Side-chain swaps in an antibody Fv against a Roseobacteraceae surface antigen domain-containing protein

The starting design is an antibody Fv that sits mainly on the beta strands of a surface antigen domain-containing protein from Roseobacteraceae. All structures and outcomes here are computed, so experiments might show something different.

Target: MRAKILLSAALLALPLMGSGEAQARSLGKILYDSGLSQSDLSAMEKAGSQLVEPLGQTGDARRWSNPASRSKGAVTLGRIDGNCAELVHRVSTVKRPEPATFRTWRCRTADGGWRVSPGPE

Starting design: VH: EVQLVQSGAEVKKPGSSVKVSCKASGGSFRNSGISWVRQAPGQGLEWMGGYAAEVRAANYAQKFQGRVTITADESTSTAYMELSSLRSEDTAVYYCARPPPGGELWDVLGLVAFAYWGQGTLVTVSS VL: DIQMTQSPSSLSASVGDRVTITCRASQSISDYLNWYQQKPGKAPKLLIYDASSLQSGVPSRFSGSGSGTDFTLTISSLQPEDFATYYCQQNLGYPLTFGQGTKLEIK

Structure prediction before any mutation:
């Protein structure tokens, strides 16, 4: 599923989400400036899911790489706040080898899954 | 160049605790995670945990969760590993290890290969 | 947790031989695989990182290959100082895990 890619675009297109809209626009700019491809975003999302499904401990981390683009990154489990978990990303691409850092949130849903979120309330 | 110097060998009784120090010199201590790896006599290497400076948190192997505490003092460039409730099977050489300095790309994650190792600290647990 | 399995557990070889040691991961680890050499009474020494990158100061007779789940350390012409125990280790994610080791002995 390309939900994380669609969520990035959808978050930019959902102006009624106040703080979530501002976070989504910030994330979109970071992803654009880094030169990440859609398959990079899939690898990144997969690595992030492995830290919350099941939920690990702060400091847990997982690397990813994409041979097609030669992009690479890592995701670290940061703050855990109620039903939400912060993921700290570092990514680099061939065109931008100096790593870009940004943060996303995943929050637990009623059915026990996790979804991208603007953060805890 | 990074050098890691560990505290000396210890003999401990079952049920007690041990705290091993690892002093780093050269390179940037705060930007690199120090990991702890042990090796029982005649056995392989076993990762115990490490300190992830980026999120200021220790990460522990599940086997040691609840018995191990990993801390760091950046003012003295010293990392510590404390293992409590010692048993005879905790007899091992304990190493500290870290990634190379200047790998700013990824060295703050502690997931970079261990280029530098301390000399090891033998901890013997016996009655 | 990602299990790392080395093969063989021990190996006898002569100076000048080509030696191959393998390491298998229980799941794909991309190229996040390192090789260490350890001599008795000494700390491990990093040889290869990221599957195939040679660490500074390591002789060129050492090489690594592989990606995904299957990895190989090769010593092209064994020297007397190469008799040691060799460990692979994944650093895709925590917990970091090592193979059980391969002891390389003089024949």
């Amino acid at each position: 599923m390309r939900a994380k890619i669609l969520l990035s675009a959808a978050l930019l297109a959902l102006p009624l989400m106040g703080s979530g809209e501002a976070q989504a626009r910030s994330l979109g700019k970071i992803l654009y400036d880094s030169g990440l491809s859609q398959s990079d975003l899939s690898a990144m999302e997969k690595a992030g899911s492995q830290l919350v499904e099941p939920l690990g401990q702060t400091g847990d981390a997982r690397r990813w790489s994409n041979p097609a683009s030669r992009s690479k990154g890592a995701v670290t489990l940061g703050r855990i706040d109620g039903n939400c978990a912060e993921l700290v990303h570092r990514v680099s691409t061939v065109k931008r080898p100096e790593p870009a850092t940004f943060r996303t949130w995943r929050c637990r849903t009623a059915d026990g899954g996790w979804r991208v979120s603007p953060g805890p309330e | 160049e990074v050098q890691l110097v560990q505290s000396g060998a210890e003999v401990k009784k079952p049920g007690s605790s041990v705290k091993v120090s690892c002093k780093a010199s050269g390179g940037s201590f705060r930007n690199s995670g120090i990991s702890w790896v042990r090796q029982a006599p005649g056995q392989g290497l076993e990762w115990m945990g490490g300190y992830a400076a980026e999120v200021r948190a220790a990460n522990y192997a599940q086997k040691f969760q609840g018995r191990v505490t990993i801390t760091a003092d950046e003012s003295t460039s010293t990392a510590y590993m404390e293992l409590s409730s010692l048993r005879s099977e905790d007899t091992a050489v304990y190493y500290c290890a870290r990634p190379p300095p200047g790998g700013e790309l990824w060295d703050v994650l502690g997931l970079v290969a261990f280029a530098y190792w301390g000399q090891g600290t033998l901890v013997t647990v016996s009655s | 947790d990602i299990q790392m399995t080395q093969s063989p557990s021990s190996l006898s070889a002569s100076v000048g031989d080509r030696v191959t040691i393998t390491c298998r991961a229980s799941q794909s680890i991309s190229d996040y695989l390192n090789w260490y050499q350890q001599k008795p009474g000494k700390a491990p020494k990093l040889l290869i990182y990221d599957a195939s990158s040679l660490q500074s100061g390591v002789p060129s007779r050492f090489s690594g290959s592989g990606s995904g789940t299957d990895f190989t350390l090769t010593i092209s012409s064994l020297q007397p100082e190469d008799f040691a125990t060799y460990y692979c280790q994944q650093n895709l994610g925590y917990p970091l895990t090592f193979g059980q080791g391969t002891k390389l002995e003089i024949k």

H: and L: mark the binder's heavy and light chains, and unprefixed residues belong to the target. Numbering is sequential along each chain.

CDR-L3 lies along a target strand, with backbone hydrogen bonds from L:Leu92 to Arg63 and from L:Tyr94 to Ala61. Next door, L:Tyr32 covers Arg63, Trp64 and Ser65. In CDR-H2, H:Val55 rests on Thr76, H:Asn59 hydrogen-bonds to Asp60, and H:Glu54 forms a salt bridge with Arg90. CDR-H3 spreads hydrophobic side chains across the sheet. Each mutant is compared with the baseline, meaning the best design so far.

1. For the L:Leu92Asp mutant, predicted binding deteriorates sharply. The leucine lies against Arg62 while its backbone pairs with Arg63. An acid beside these arginines looks attractive on paper, but the mutant cannot be placed reliably on the target, so there are no new contacts to explain the loss.

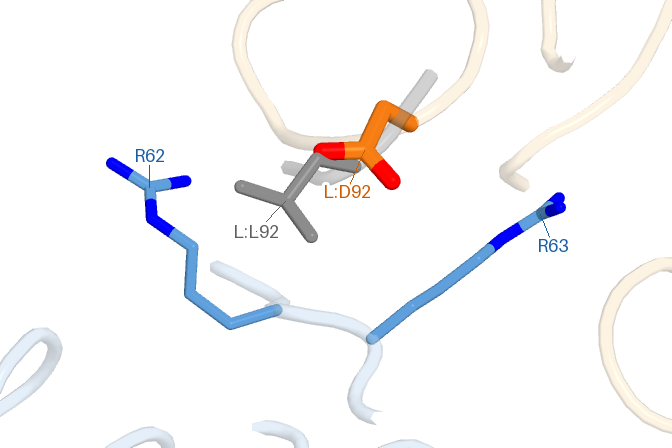
L:Leu92Asp near Arg62 and Arg63, with the old side chain gray, the new one orange and target residues blue. Here and below, any dashes link polar atoms that lie close in one sampled model; the discussion ignores those that don't recur across predictions.

2. With L:Tyr32Asn, the modelled complex seems more loosely bound. Asparagine touches Arg63 and hydrogen-bonds to it, but gives up the ring's contact with Trp64 and Ser65 and the bond to the Trp64 backbone. L:Ser30 also loses its bond to Ser65. The small neutral amide apparently offers too little in exchange.

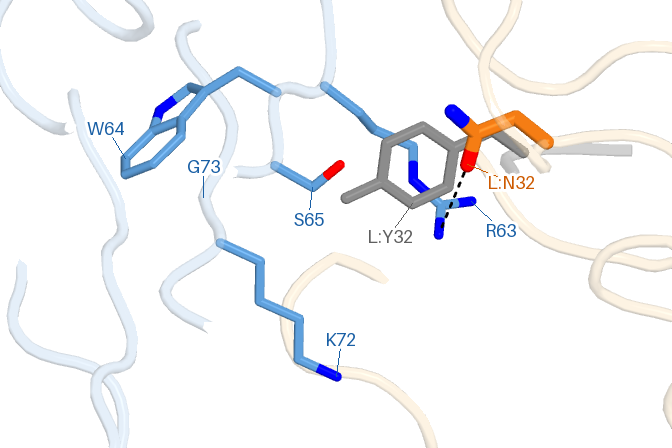
L:Tyr32Asn with Arg63, Trp64 and Ser65.

3. H:Leu105Gly is predicted to be strongly affinity-enhancing and joins the baseline. This CDR-H3 leucine leans on Pro99, whereas glycine makes a backbone hydrogen bond to Arg90. Elsewhere, H:Trp106 reaches Ser92, H:Val55 reaches Gly78 and H:Ala52 meets Gly59. Less bulk and a freer backbone plausibly let the heavy chain settle closer to the sheet.

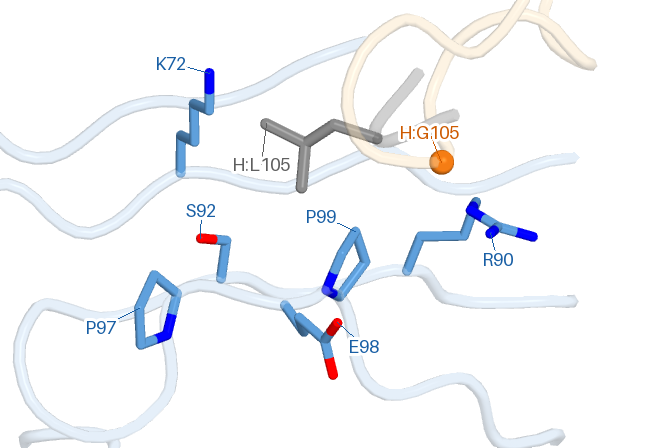
H:Leu105Gly with Arg90, Ser92 and Pro99.

4. With H:Val55Thr, the binder is expected to bind much less tightly. Valine nestles against Thr58, Thr76 and Gly78, while threonine only grazes Thr76, and neighbouring contacts with Gly59 disappear. The side chains are nearly the same size, so the likely problem is a hydroxyl where the target favors a methyl group.

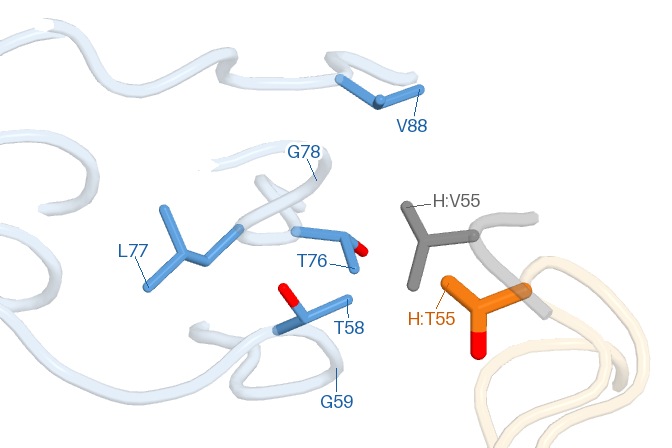
H:Val55Thr among Thr58, Thr76 and Gly78.

5. Installing L:Tyr94Arg gives a better binder in the prediction, and the swap is carried forward. The backbone pairing with Ala61 survives, and tyrosine's contact with Asp60 gives way to a hydrogen bond to the Gly59 backbone. The residue's own backbone also bonds to Arg62. Meanwhile H:Glu54 leaves Arg90 for Thr76, H:Val55 gains Val88, and H:Asn59 bonds to the Thr58 backbone. Arginine's reach as a hydrogen-bond donor probably helps; no salt bridge to Asp60 appears.

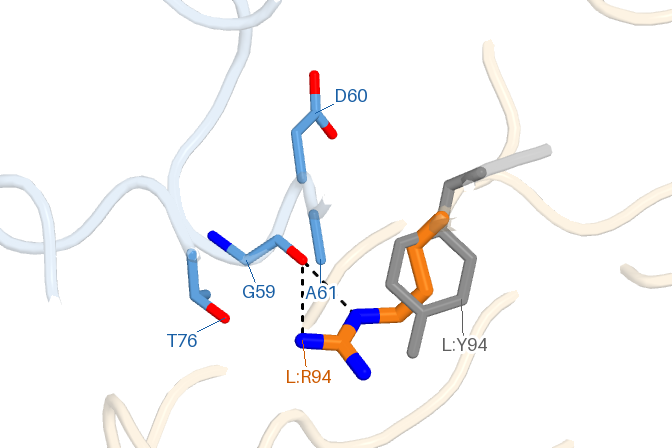
L:Tyr94Arg beside Gly59, Asp60 and Ala61.

6. For L:Tyr32Asp, computed binding stays about the same, and the baseline keeps tyrosine. Aspartate loses the bond to the Trp64 backbone but stays against Arg63 and forms a salt bridge with it. The charge pair seems to repay roughly what removing the tyrosine costs.

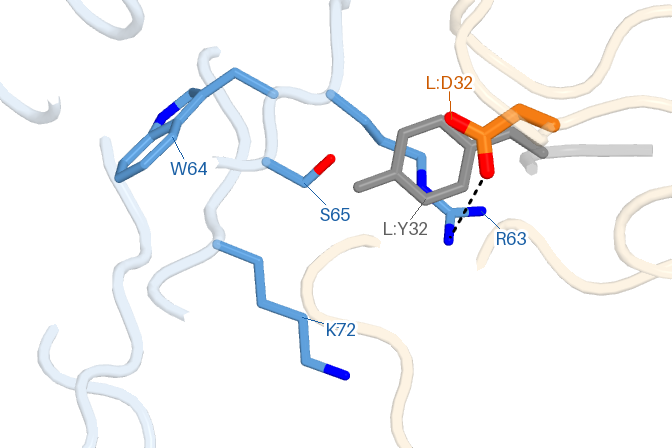
L:Tyr32Asp with Arg63, Trp64 and Ser65.

7. With H:Asn59Asp, the complex looks far more loosely bound in the model. Asparagine hydrogen-bonds to Asp60 and the Thr58 backbone while touching Gln57 and Gly59. Of these, aspartate keeps only the Gly59 contact, and it puts a negative charge near Asp60. Losing the amide donor and adding repulsion would account for such a large effect from so similar a shape.

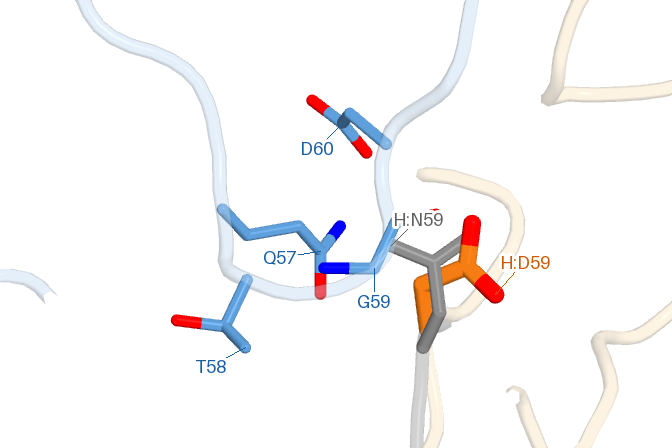
H:Asn59Asp alongside Gln57, Thr58, Gly59 and Asp60.

8. L:Ser30Asp is predicted to be affinity-preserving and is not adopted. In the current baseline this CDR-L1 serine merely brushes Ser65, and aspartate does the same. The position seems peripheral enough to accept a charge without gaining anything from it.

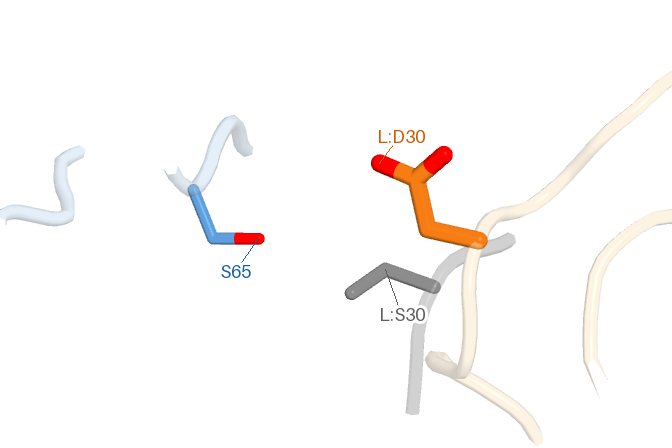
L:Ser30Asp near Ser65.

9. With L:Gly93Asp, much weaker binding is expected. Glycine hardly contacts Ala61 and Arg62, while aspartate lies against Arg62 and forms a salt bridge. However, the L:Arg94 backbone loses its bond to Arg62. The contacts alone do not explain so large a drop; perhaps this stretch of CDR-L3 needs glycine's small size or backbone freedom.

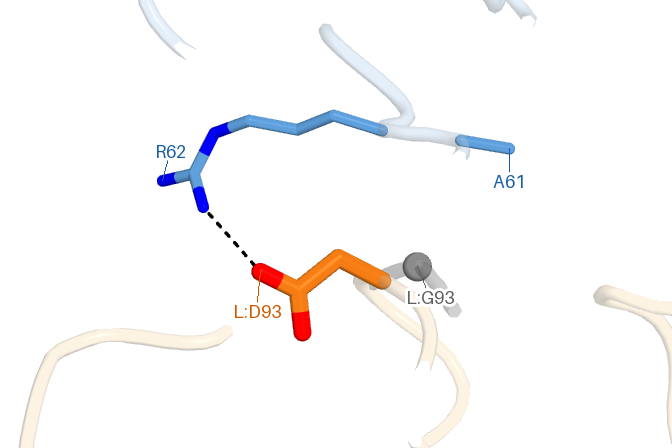
L:Gly93Asp beside Ala61 and Arg62.

10. With L:Leu92Asn installed, the model gives a roughly equivalent binder, so leucine stays. Asparagine sheds the packing against Arg62 and Arg63 but preserves the backbone pairing with Arg63, and L:Ile2 picks up contact with Arg62. This suggests the backbone matters more here than the greasy side chain. It also points to charge as aspartate's problem in mutant 1, although that had a different baseline.

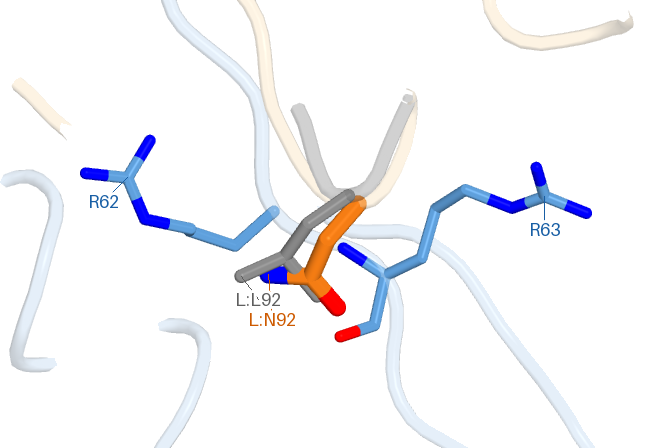
L:Leu92Asn beside Arg62 and Arg63.

11. For H:Val55Tyr, predicted binding falls off steeply. The ring still touches Thr58, Thr76 and Gly78 but misses Val88. H:Glu54 switches from Thr76 back to its Arg90 salt bridge, and H:Asn59 loses its bond to the Thr58 backbone. Tyrosine is probably too bulky to fit without disturbing the rest of CDR-H2.

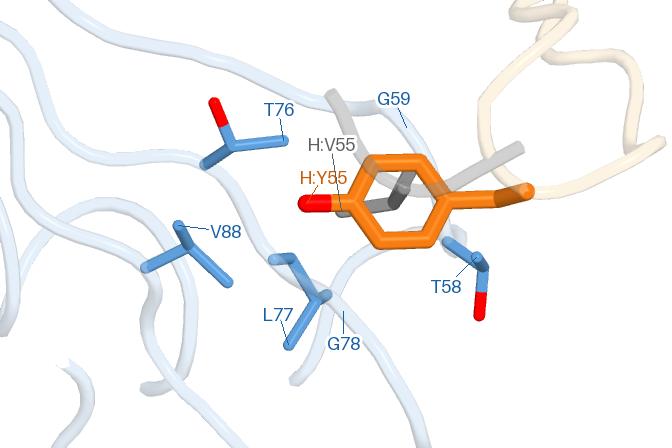
H:Val55Tyr among Thr58, Thr76, Gly78 and Val88.

12. With H:Glu54Ala, the computed complex seems less tightly held. Glutamate rests against Thr76 and hydrogen-bonds to it, whereas alanine only skims Thr76 and Val88. Heavy-chain contacts appear elsewhere, but light-chain bonds to Trp64 and Arg62 go. Glutamate's length and polar tip appear useful even without the Arg90 salt bridge.

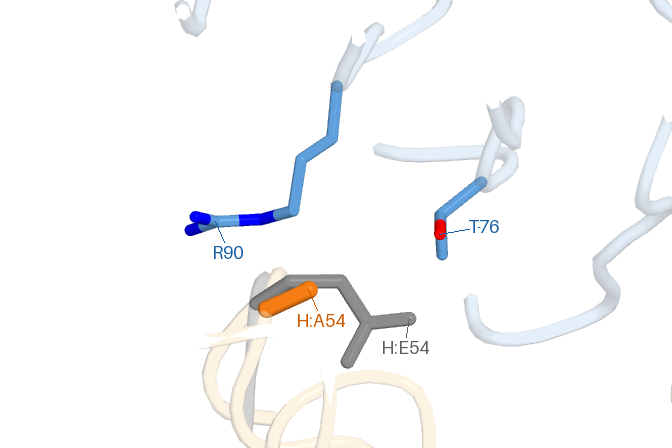
H:Glu54Ala with Thr76 and Arg90.

13. H:Val55Gln is modelled as strongly affinity-lowering. Valine's snug contacts with Thr58, Thr76, Gly78 and Val88 become glancing ones with Gly59, Thr76 and Leu77, and H:Glu54 loses hold of Thr76. Taken with threonine and tyrosine, this suggests a patch that wants something both compact and nonpolar.

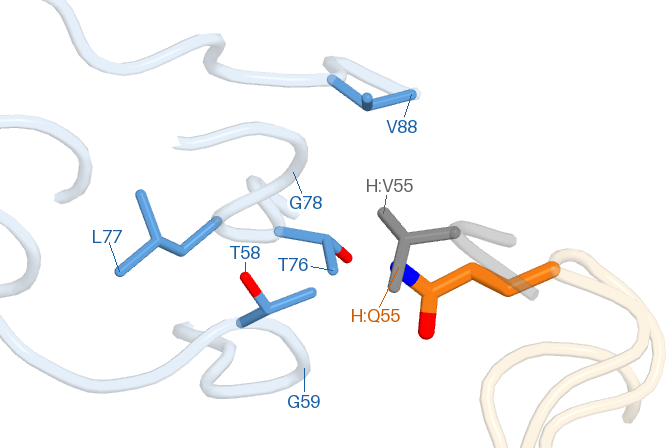
H:Val55Gln among Gly59, Thr76, Leu77 and Val88.

14. With L:Tyr32Ile, the Fv is expected to bind less tightly. Isoleucine still touches Arg63, but its side chain cannot hydrogen-bond to the Trp64 backbone. Backbone bonds from L:Asn91 to Arg63 and from L:Arg94 to Arg62 also disappear. Hydrophobic contact alone seems insufficient at this position.

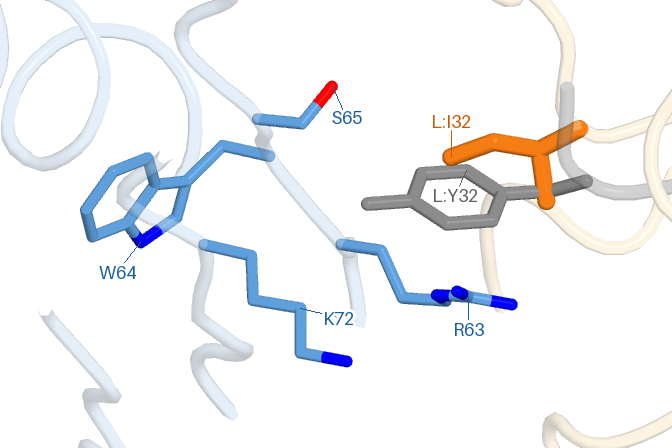
L:Tyr32Ile with Arg63, Trp64 and Ser65.

15. Installing L:Arg94Val yields a poorer binder in the prediction. Valine keeps the backbone pairing with Ala61 and sits against Asp60 and Ala61, much as the original tyrosine does. The bonds to Gly59 and Arg62 vanish, H:Val55 loses Val88, and H:Glu54 returns to Arg90. This undoes much of mutant 5, supporting the idea that arginine's long polar side chain matters.

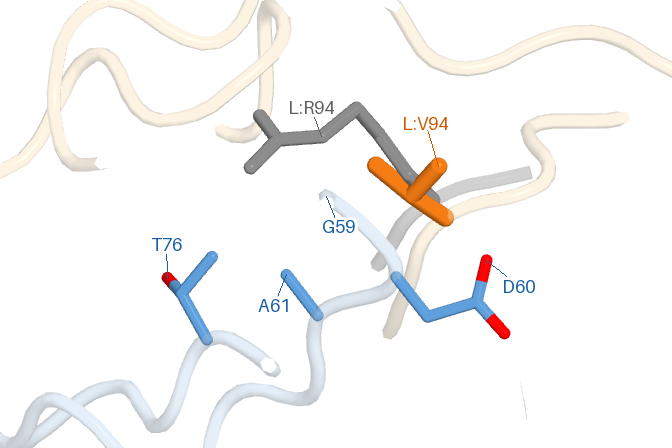
L:Arg94Val beside Gly59, Asp60 and Ala61.

16. For L:Tyr32Glu, binding is predicted to hold about level, and the baseline is unchanged. Like aspartate, glutamate trades the Trp64 backbone bond for a salt bridge while staying against Arg63. H:Trp106 and the H:Asp107 backbone also engage Arg63. Both acids match tyrosine where asparagine and isoleucine fall short, so charge pairing is the likely compensation.

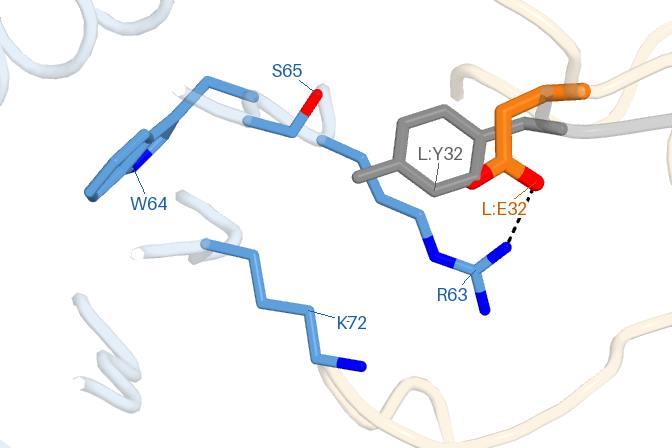
L:Tyr32Glu with Arg63, Trp64 and Ser65.

The best design overall is H:Leu105Gly/L:Tyr94Arg. It is predicted to bind far better than the start, and its interface is modelled with confidence.

Final design: VH: EVQLVQSGAEVKKPGSSVKVSCKASGGSFRNSGISWVRQAPGQGLEWMGGYAAEVRAANYAQKFQGRVTITADESTSTAYMELSSLRSEDTAVYYCARPPPGGEGWDVLGLVAFAYWGQGTLVTVSS VL: DIQMTQSPSSLSASVGDRVTITCRASQSISDYLNWYQQKPGKAPKLLIYDASSLQSGVPSRFSGSGSGTDFTLTISSLQPEDFATYYCQQNLGRPLTFGQGTKLEIK

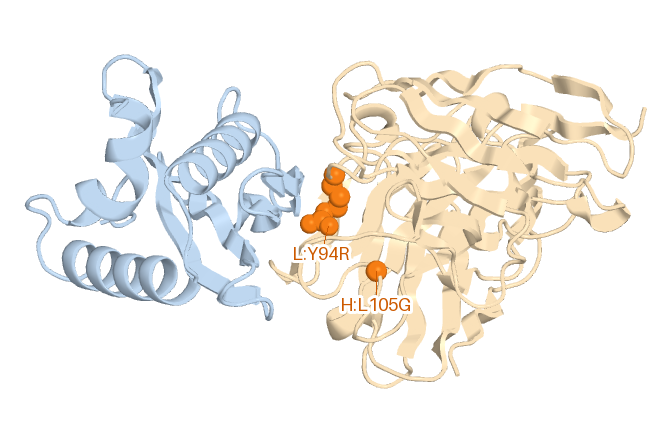
The whole final complex, with the target pale blue, the binder pale orange and H:Leu105Gly/L:Tyr94Arg shown as orange spheres.

So what does this target want? The predictions favor a binder that follows the stretch from Gln57 to Trp64 with hydrogen bonds. The backbones of L:Leu92 and L:Arg94 pair with Arg63 and Ala61. Leucine or asparagine serves at L:92, glycine is preferred to aspartate at L:93, and arginine, reaching the Gly59 backbone, beats tyrosine and valine at L:94. Arg63, which also forms a salt bridge with L:Asp50, is best partnered at L:32 by tyrosine or an acid.

On the heavy chain, the predictions favor compact, nonpolar valine at H:55, glutamate at H:54 against Thr76, and a neutral amide at H:59 beside Asp60. Glycine is favored over leucine at H:105, perhaps for room or flexibility, since its bond to Arg90 does not persist in the final model.

The swaps they disfavor are polar or bulky residues at H:55, alanine at H:54, asparagine or isoleucine at L:32, and aspartate at H:59, L:92 or L:93. A nearby target arginine is not reason enough to add an acid: even the acids that form new salt bridges at best break even in predicted binding.